# Side-chain edits in a minibinder against a Pseudomonas transcriptional regulator

The target is a transcriptional regulator from Pseudomonas.

Target sequence: MSSIPPPTPPMDGLASAVEKAGGQSALAKILHCSPQAIQKWCARGRVPAERVISIESATGVPRHLLRPDLYLEALPNLDANDTPTPEEVAVR

Starting binder sequence: SYEELLKIQNKIDSTSMDIEELEIAIAAGQASAEKLAALRQNRKNLRALKKEMRSAMRELYKSGSAEDIQMAKEMEKANPYLMPPQ

The predicted pose of the binder on its target:
């Protein structure tokens, strides 16, 4: 859609996770998926929401860098952070 | 075999991403009858894939090598979504 990359966090979260794991094959081994799955996520520009915590745990890359649309760095509380409501809750 | 579990896991991951893309589009105001029907179908497919994964894991735990069994246990740990919420 856009010909200009969106403003992003300081680095691409998935690319950082791949680098910290030591490559796509290394990350795939840790996550118990195929390297082709990692490549597909890179091509889509998005990791599965169910994998975000596992990637963070394995690589140290914060979840808000992996999925900024689901996680906010400045969350007011952990207990309110992941249930979207009809009011477009991603902010609060 | 562990290789079979990986194949099912790839389908689960792909289906989960398709569901998320539909949910994001709907939340952004792009709902349509087509998107809602696709979301329902993909959620149904995901449930079937998770059942397929559990069945494949049961077979592997029953008759798999020690290495395959260890890899399956690590897969469950790395992906807690494969387990029912408890």
């Amino acid at each position: 859609m856009s010909s200009i990359p969106p403003p992003t966090p300081p680095m691409d979260g998935l690319a950082s996770a791949v680098e910290k794991a030591g490559g796509q094959s290394a990350l795939a081994k840790i996550l118990h998926c195929s390297p082709q799955a990692i490549q597909k996520w890179c091509a889509r520009g998005r990791v599965p929401a169910e994998r975000v915590i596992s990637i963070e745990s394995a690589t140290g890359v914060p979840r808000h860098l992996l999925r900024p649309d689901l996680y906010l760095e400045a969350l007011p509380n952990l207990d309110a952070n992941d249930t979207p409501t009809p009011e477009e809750v991603a902010v609060r | 075999s562990y290789e079979e579990l990986l194949k099912i896991q790839n389908k689960i991951d792909s289906t989960s991403m398709d569901i998320e893309e539909l949910e994001i589009a709907i939340a952004a105001g792009q709902a349509s009858a087509e998107k809602l029907a696709a979301l329902r179908q993909n959620r149904k497919n995901l449930r079937a894939l998770k059942k397929e994964m559990r069945s494949a894991m049961r077979e592997l735990y029953k008759s798999g090598s020690a290495e395959d069994i260890q890899m399956a246990k690590e897969m469950e740990k790395a992906n807690p979504y494969l387990m029912p919420p408890q």

All structures here are computed, and every effect on binding is a prediction drawn from them, not a measurement.

## Step 1. Leu6Lys, Glu20Gln, Ala78Arg

In helix 1 of the starting binder, Leu6 lies against target His32 and Cys33, while Glu20 forms a salt bridge with target Arg67 and a hydrogen bond to the backbone of target Ala49. The backbone of Ala78, in helix 3, hydrogen-bonds to target Ser54. Editing them to lysine, glutamine and arginine is predicted to destabilize the complex severely, so the starting design remains the parent.

The variant cannot be placed reliably. Every edit makes the binder more positive, which probably suits this arginine-rich site poorly.

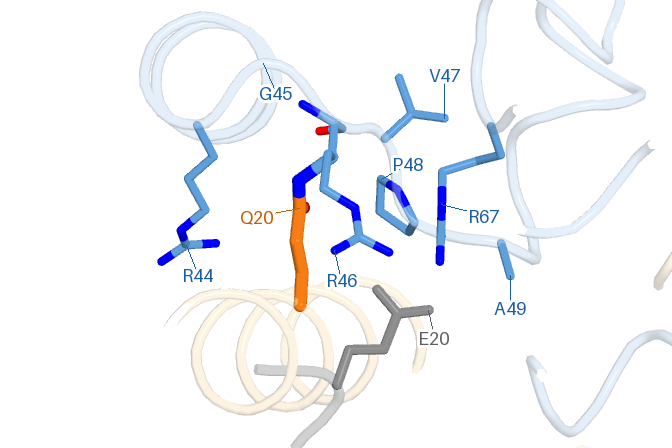
Glu20Gln near target Ala49 and Arg67, with the old side chain in gray, the new one in orange and target residues in blue. Dashes in these pictures mark polar contacts in a single prediction; some don't hold up in repeat predictions, and the text doesn't count them.

## Step 2. Asp13Tyr, Ser14Asp, Asp18Asn

These edits all fall in binder helix 1. Asp13 rests on target Trp41 and pairs with target Arg51, Ser14 has no persistent partner, and Asp18 grazes target Arg44. The modelled interface improves greatly, and the variant becomes the parent.

Tyr13 packs against target Trp41, Pro48 and Arg51, while target Arg44 gains a salt bridge from Asp14 and a hydrogen bond from Asn18. Binder Gln9 now engages target His32 and Cys33, although binder Tyr2 and Ala78 lose their hydrogen bonds. Aromatic packing and a well-placed acid plausibly outweigh those losses, but no single edit can be credited.

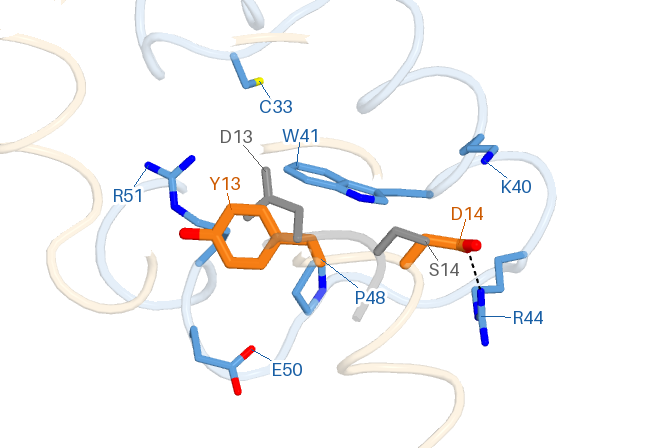
Asp13Tyr and Ser14Asp with target Trp41, Arg44, Pro48 and Arg51.

## Step 3. Tyr13Leu, Ser16Ala, Met17Tyr

In the parent, Tyr13 covers target Trp41, Pro48 and Arg51, Ser16 hydrogen-bonds to target Glu50, and Met17 sits among target Trp41, Arg44, Arg46 and Pro48. With leucine, alanine and tyrosine in their places, the variant scores below the parent and is dropped.

Leu13 touches target Cys33 and Arg51 but leaves the tryptophan and proline, Ala16 cannot keep the hydrogen bond, and binder Asp14 loses its salt bridge. Tyr17 makes broad contact, including hydrogen bonding with target Arg46, yet this apparently fails to compensate.

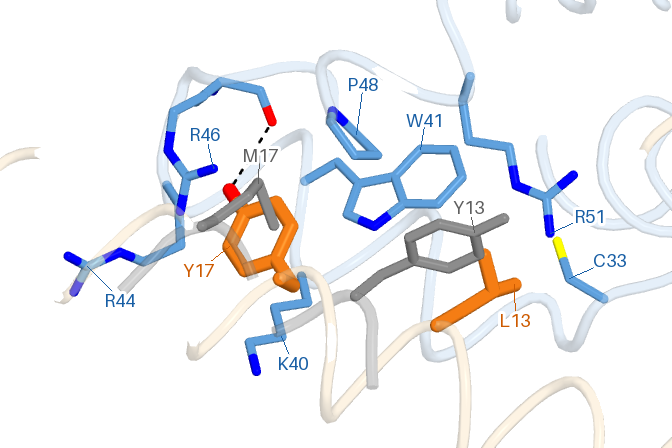
Met17Tyr and Tyr13Leu with target Trp41, Arg46, Pro48 and Arg51.

## Step 4. Met17Leu, Glu74Lys, Met75Leu, Asn79His

Binder Met17 occupies the patch around target Trp41 and Pro48. Glu74 and Met75 of helix 3 lean on target His32, and Asn79, in the following loop, hydrogen-bonds to target Arg51. The predicted effect of the four edits is strongly negative, and the parent is kept.

No dependable binding mode emerges, so the cause is uncertain. The charge reversal at position 74 may be unfavorable near a basic surface, and altered packing could add to the cost.

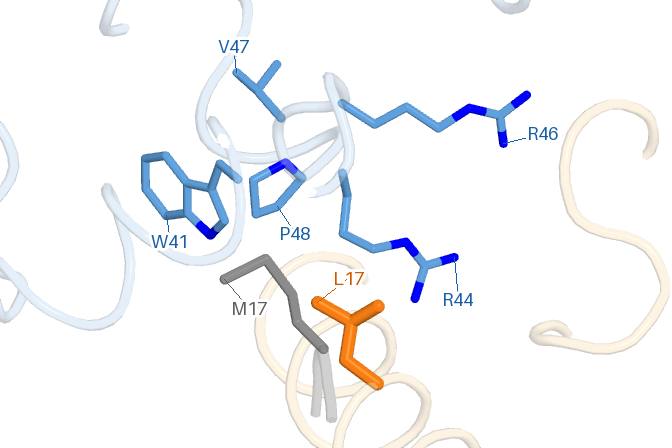
Met17Leu with target Trp41, Arg44, Arg46 and Pro48.

## Step 5. Glu20Gln, Glu74Gln, Asn79Gln

Glutamine replaces binder Glu20, which pairs with target Arg67 but also lies near the like-charged target Asp69. It also replaces Glu74 and Asn79, the partners of target His32 and Arg51. The combination is predicted to be highly damaging and is discarded.

The model leaves the binder's position unresolved. Any relief of repulsion from target Asp69 seems too small to offset the loss of a salt bridge and of negative charge.

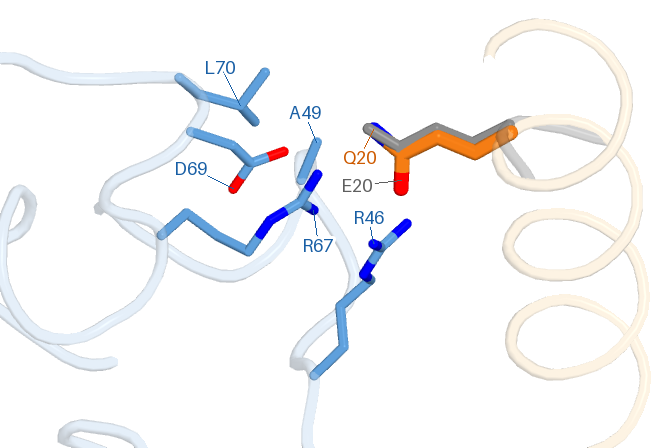
Glu20Gln, laid onto the parent's pose, near target Arg67 and Asp69.

## Step 6. Met17Gln, Glu20Gln, Asn79Leu

The parent's Met17 packs around target Trp41 and Pro48, Glu20 bridges to target Arg67, and Asn79 hydrogen-bonds to target Arg51. After the edits, the modelled interface deteriorates sharply, and the parent stands.

New contacts cannot be assigned with confidence. Each edit could weaken an interaction: Gln17 is more polar than methionine, Gln20 has no charge, and the Leu79 side chain cannot hydrogen-bond.

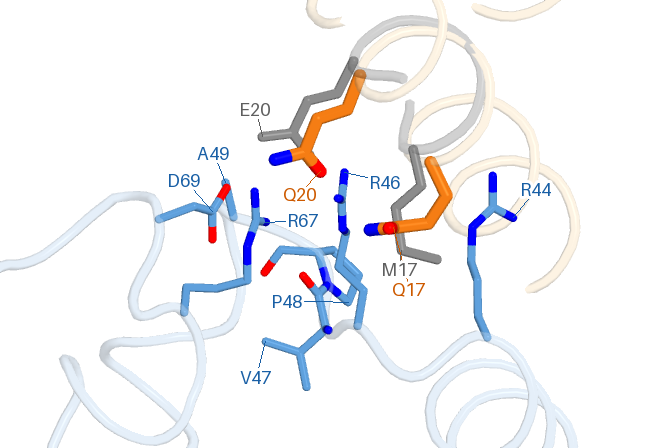
Glu20Gln and Met17Gln, superimposed on the parent's pose, with target Arg44, Pro48 and Arg67.

## Step 7. Asn10Ser, Tyr13Pro, Ser16Pro, Asn79Pro

Serine replaces binder Asn10, which touches target Ala37. Prolines replace Tyr13, Ser16 and Asn79, whose partners include target Trp41, Glu50 and Arg51, respectively. This variant scores far below the parent and is set aside.

It adopts no well-defined position on the target. Proline lacks the backbone amide hydrogen that a helix relies on, so Pro13 and Pro16 probably distort helix 1, besides removing the aromatic ring and the serine hydroxyl.

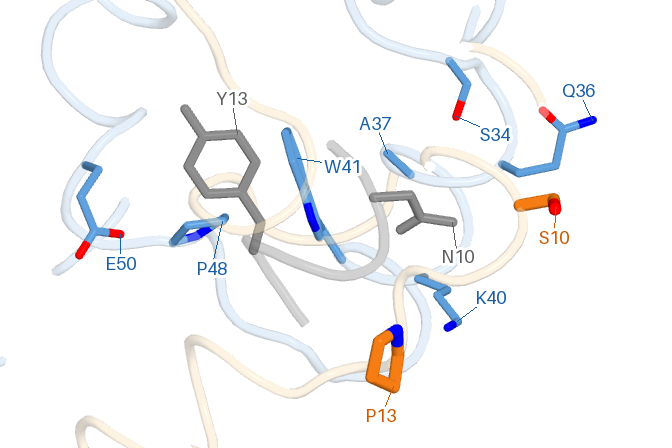
Tyr13Pro and Asn10Ser, laid onto the parent's pose, with target Ala37, Trp41 and Pro48.

## Step 8. Tyr2Arg, Glu74Ser, Tyr81Phe

Binder Tyr2, at the start of helix 1, brushes target His32, and Glu74 packs against the same histidine. Tyr81, in the C-terminal loop, rests on target Glu50. The edits are predicted to destabilize the complex greatly and are not carried forward.

No reliable complex is obtained, and these modest contacts do not readily explain so large an effect. Adding an arginine while removing an acid may again work against the target's positive charge.

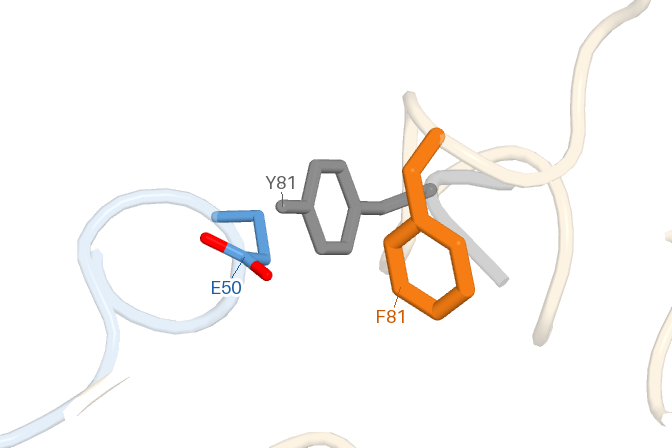
Tyr81Phe beside target Glu50.

## Step 9. Asn10Asp, Met17Leu, Met75Phe, Tyr81Asp

In the parent, Asn10 meets target Ala37, Met17 covers the patch around target Trp41, Met75 touches target His32, and Tyr81 lies on target Glu50. The predicted effect is negative, so the parent is retained.

Asp10 stays on target Ala37 without finding a charged partner. Leu17 keeps target Arg44, Arg46 and Pro48 but loses Trp41, Phe75 only skims the histidine, and Asp81 brings a like charge close to target Glu50. Leucine's shorter reach and this repulsion are both plausible causes.

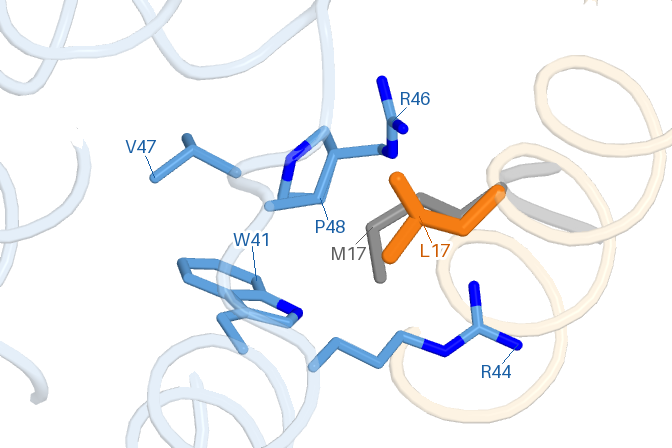
Met17Leu among target Trp41, Arg44, Arg46, Val47 and Pro48.

## Step 10. Asn10Asp, Ile24Leu, Asn79Asp, Tyr81Ser

In binder helix 1, Asn10 contacts target Ala37 and Ile24 just reaches target Arg46. In the loop, Asn79 hydrogen-bonds to target Arg51 and Tyr81 packs against target Glu50. Together the edits are predicted to be advantageous, and all four pass into the new parent.

Asp10 now forms a salt bridge with target Lys40. Asp79 lies against target Arg51, which also gains a hydrogen bond from binder Tyr13. Leu24 has no lasting contact, and Ser81 hardly meets target Glu50. Better charge complementarity is a likely reason, although Asp10 makes no such bridge in step 9, so its value appears to depend on the accompanying edits.

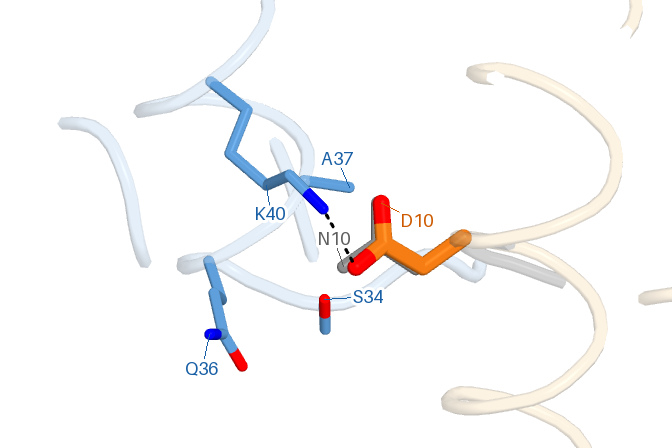
Asn10Asp with target Ser34, Gln36, Ala37 and Lys40.

## Step 11. Gln9His, Asn18Phe, Glu20Trp, Ser81Asn

Gln9, in binder helix 1, hydrogen-bonds to the backbone of target His32 and touches target Cys33. Asn18 and Glu20 engage target Arg44 and Arg67, while Ser81 has only marginal contact with target Glu50. The modelled interface deteriorates severely, leaving the parent in place.

The variant has no trustworthy bound arrangement. Bulky rings at positions 18 and 20 presumably cannot replace the polar interactions with the arginines, and histidine may not reproduce the glutamine's hydrogen bond.

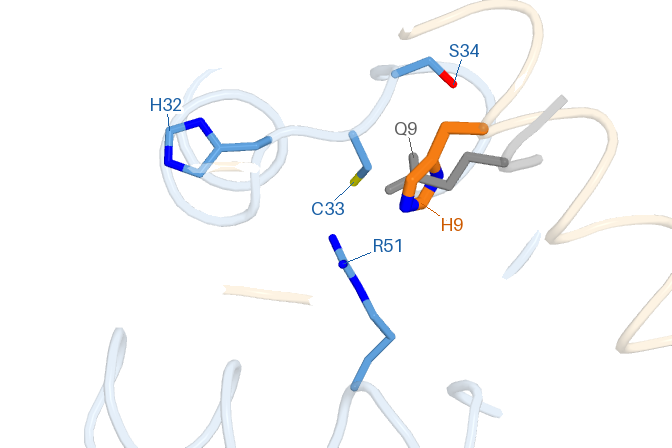
Gln9His with target His32, Cys33, Ser34 and Arg51.

## Step 12. Tyr13Gln, Asp14Glu, Glu21Asp

Binder Tyr13 packs against target Trp41, Pro48 and Arg51, hydrogen-bonding to the last. Asp14 bridges target Lys40 and Arg44, and Glu21, further along helix 1, also pairs with that arginine. The variant scores far below the parent and is not kept.

Gln13 makes only a hydrogen bond to target Trp41. Glu14 holds target Lys40 but releases Arg44, and binder Asp10 loses the lysine. Asp21 pairs with target Arg44 and Arg46, and binder Asp79 gains a bridge to target Arg51. The result suggests that new ion pairs do not make up for lost aromatic packing and a rearranged network around target Lys40.

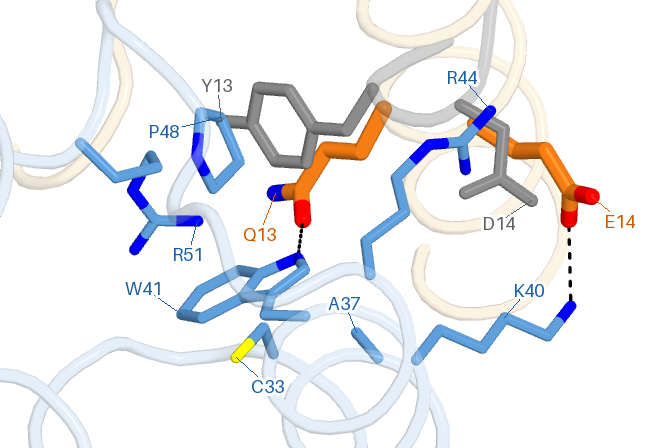
Tyr13Gln and Asp14Glu with target Lys40, Trp41, Arg44, Pro48 and Arg51.

## Step 13. Ala33Ser, Ala56Ser, Arg58Lys

Binder Ala33, Ala56 and Arg58 belong to helix 2, and none has a sustained contact with the target. The edits are predicted to be tolerated, with essentially no change, and the parent is retained.

The new side chains also stay clear of the target, which probably explains why these mild substitutions matter so little.

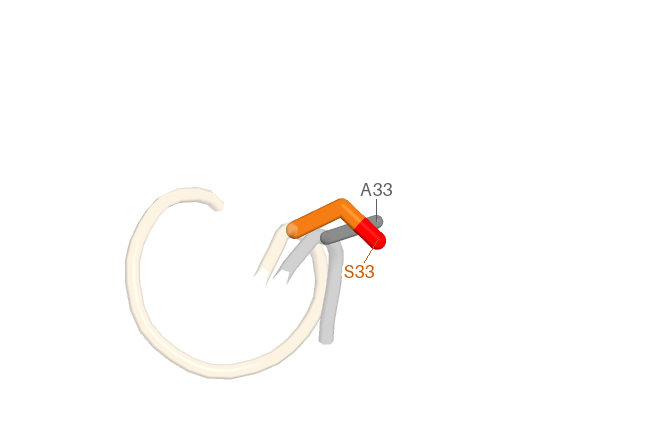
Ala33Ser in the binder, with no target residue near enough to be drawn.

## Step 14. Tyr2Ile, Gln9Asn, Asp14Gln, Met75Gln

Binder Tyr2 and Met75 lightly touch target His32, Gln9 hydrogen-bonds to its backbone, and Asp14 pairs with target Lys40 and Arg44. Replacing them is predicted to be very damaging, so the parent is unchanged.

The binder's placement becomes uncertain. Neutral Gln14 cannot form salt bridges, and Asn9 may be too short to reach the target backbone, though their effects cannot be separated.

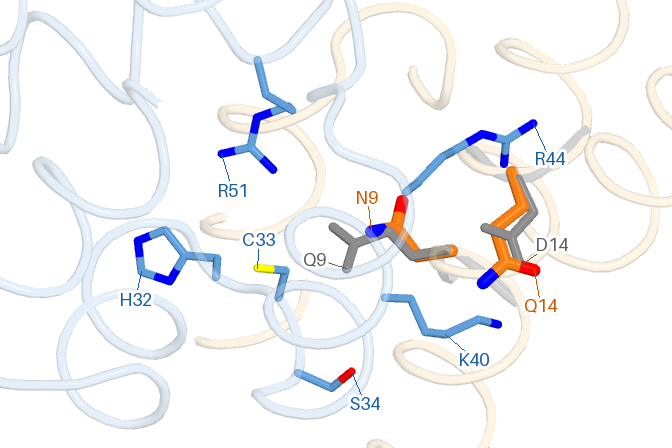
Gln9Asn and Asp14Gln, overlaid on the parent's pose, with target His32, Cys33, Lys40 and Arg44.

## Step 15. Gln9Phe, Met17Trp, Asn18Glu

In the parent, Gln9 meets target His32 and Cys33, and Asn18 hydrogen-bonds to target Arg44. Met17 nestles among target Trp41, Arg44, Arg46, Val47 and Pro48. The predicted effect is strongly negative, and the edits are dropped.

The model settles on no clear binding mode despite the extra acid. A rigid tryptophan may fit poorly where methionine can flex, and the phenylalanine side chain offers no hydrogen bond to the target backbone.

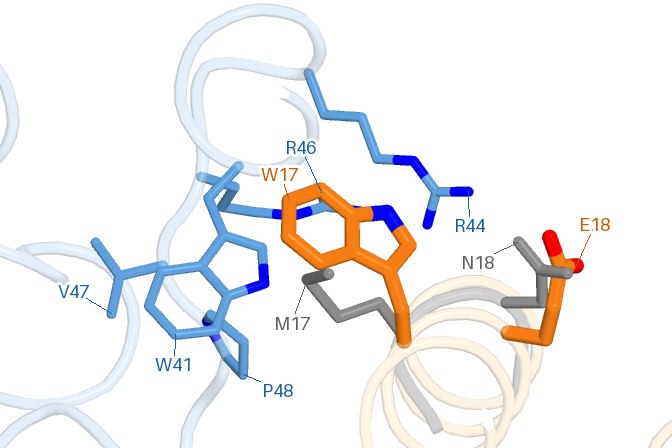
Met17Trp and Asn18Glu with target Trp41, Arg44, Arg46 and Pro48.

## Step 16. Tyr2Phe, Asp14Thr, Glu20Lys

Binder Tyr2 grazes target His32, Asp14 bridges target Lys40 and Arg44, and Glu20 pairs with target Arg67 near target Asp69. These edits are predicted to destabilize the complex severely and are not adopted.

No contacts can be read reliably from the model. Thr14 removes an acid from a basic patch and Lys20 would face an arginine, so lost charge complementarity is the likely explanation.

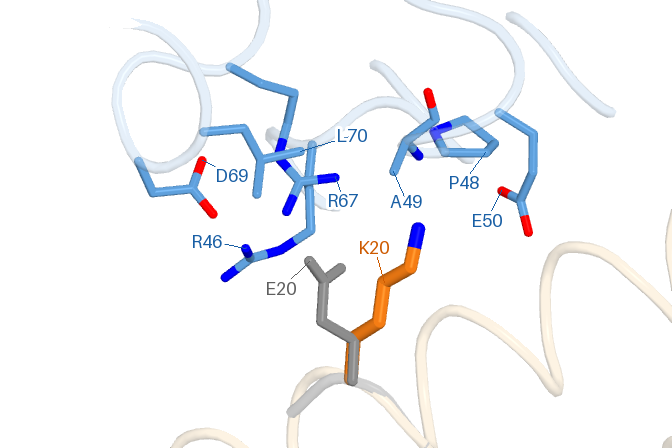
Glu20Lys, laid onto the parent's pose, near target Arg67 and Asp69.

## The final design and what the predictions favor

The best design is the one from step 10, which scores far above the start and has a confidently modelled interface. It carries Asp13Tyr, Ser14Asp and Asp18Asn from step 2, plus Asn10Asp, Ile24Leu, Asn79Asp and Tyr81Ser.

Final binder sequence: SYEELLKIQDKIYDTSMNIEELELAIAAGQASAEKLAALRQNRKNLRALKKEMRSAMRELYKSGSAEDIQMAKEMEKADPSLMPPQ

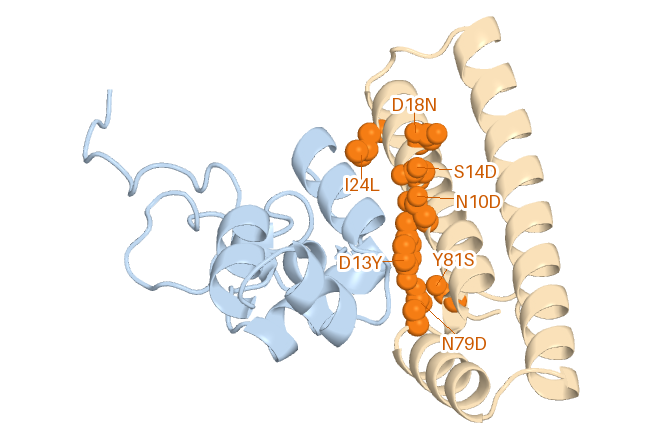
The whole final complex, with the target in pale blue, the binder in pale orange and side chains that differ from the start as orange spheres.

Because edits always come in groups, preferences at single positions are inferences. The predictions favor an interface carried by binder helix 1, with tyrosine at 13 and a flexible, nonpolar methionine at 17 covering target Trp41 and Pro48. Acids surround this core: Asp10 faces target Lys40, Asp14 target Lys40 and Arg44, Glu21 target Arg44, and Glu20 target Arg67. The amides of binder Gln9 and Asn18 add hydrogen bonds, while binder Glu74 and Asp79 rest against target His32 and Arg51.

The predictions disfavor replacing binder Tyr13 or Met17, placing prolines in helix 1, exchanging its polar contacts for bulky rings, and making the binder more positive. Every variant that loses the acid at 14, 20 or 74 fares far worse. Acids seem useful where they meet a basic partner, and an acid beside target Glu50 is probably best avoided. Mild edits in helix 2, away from the target, are predicted to make little difference.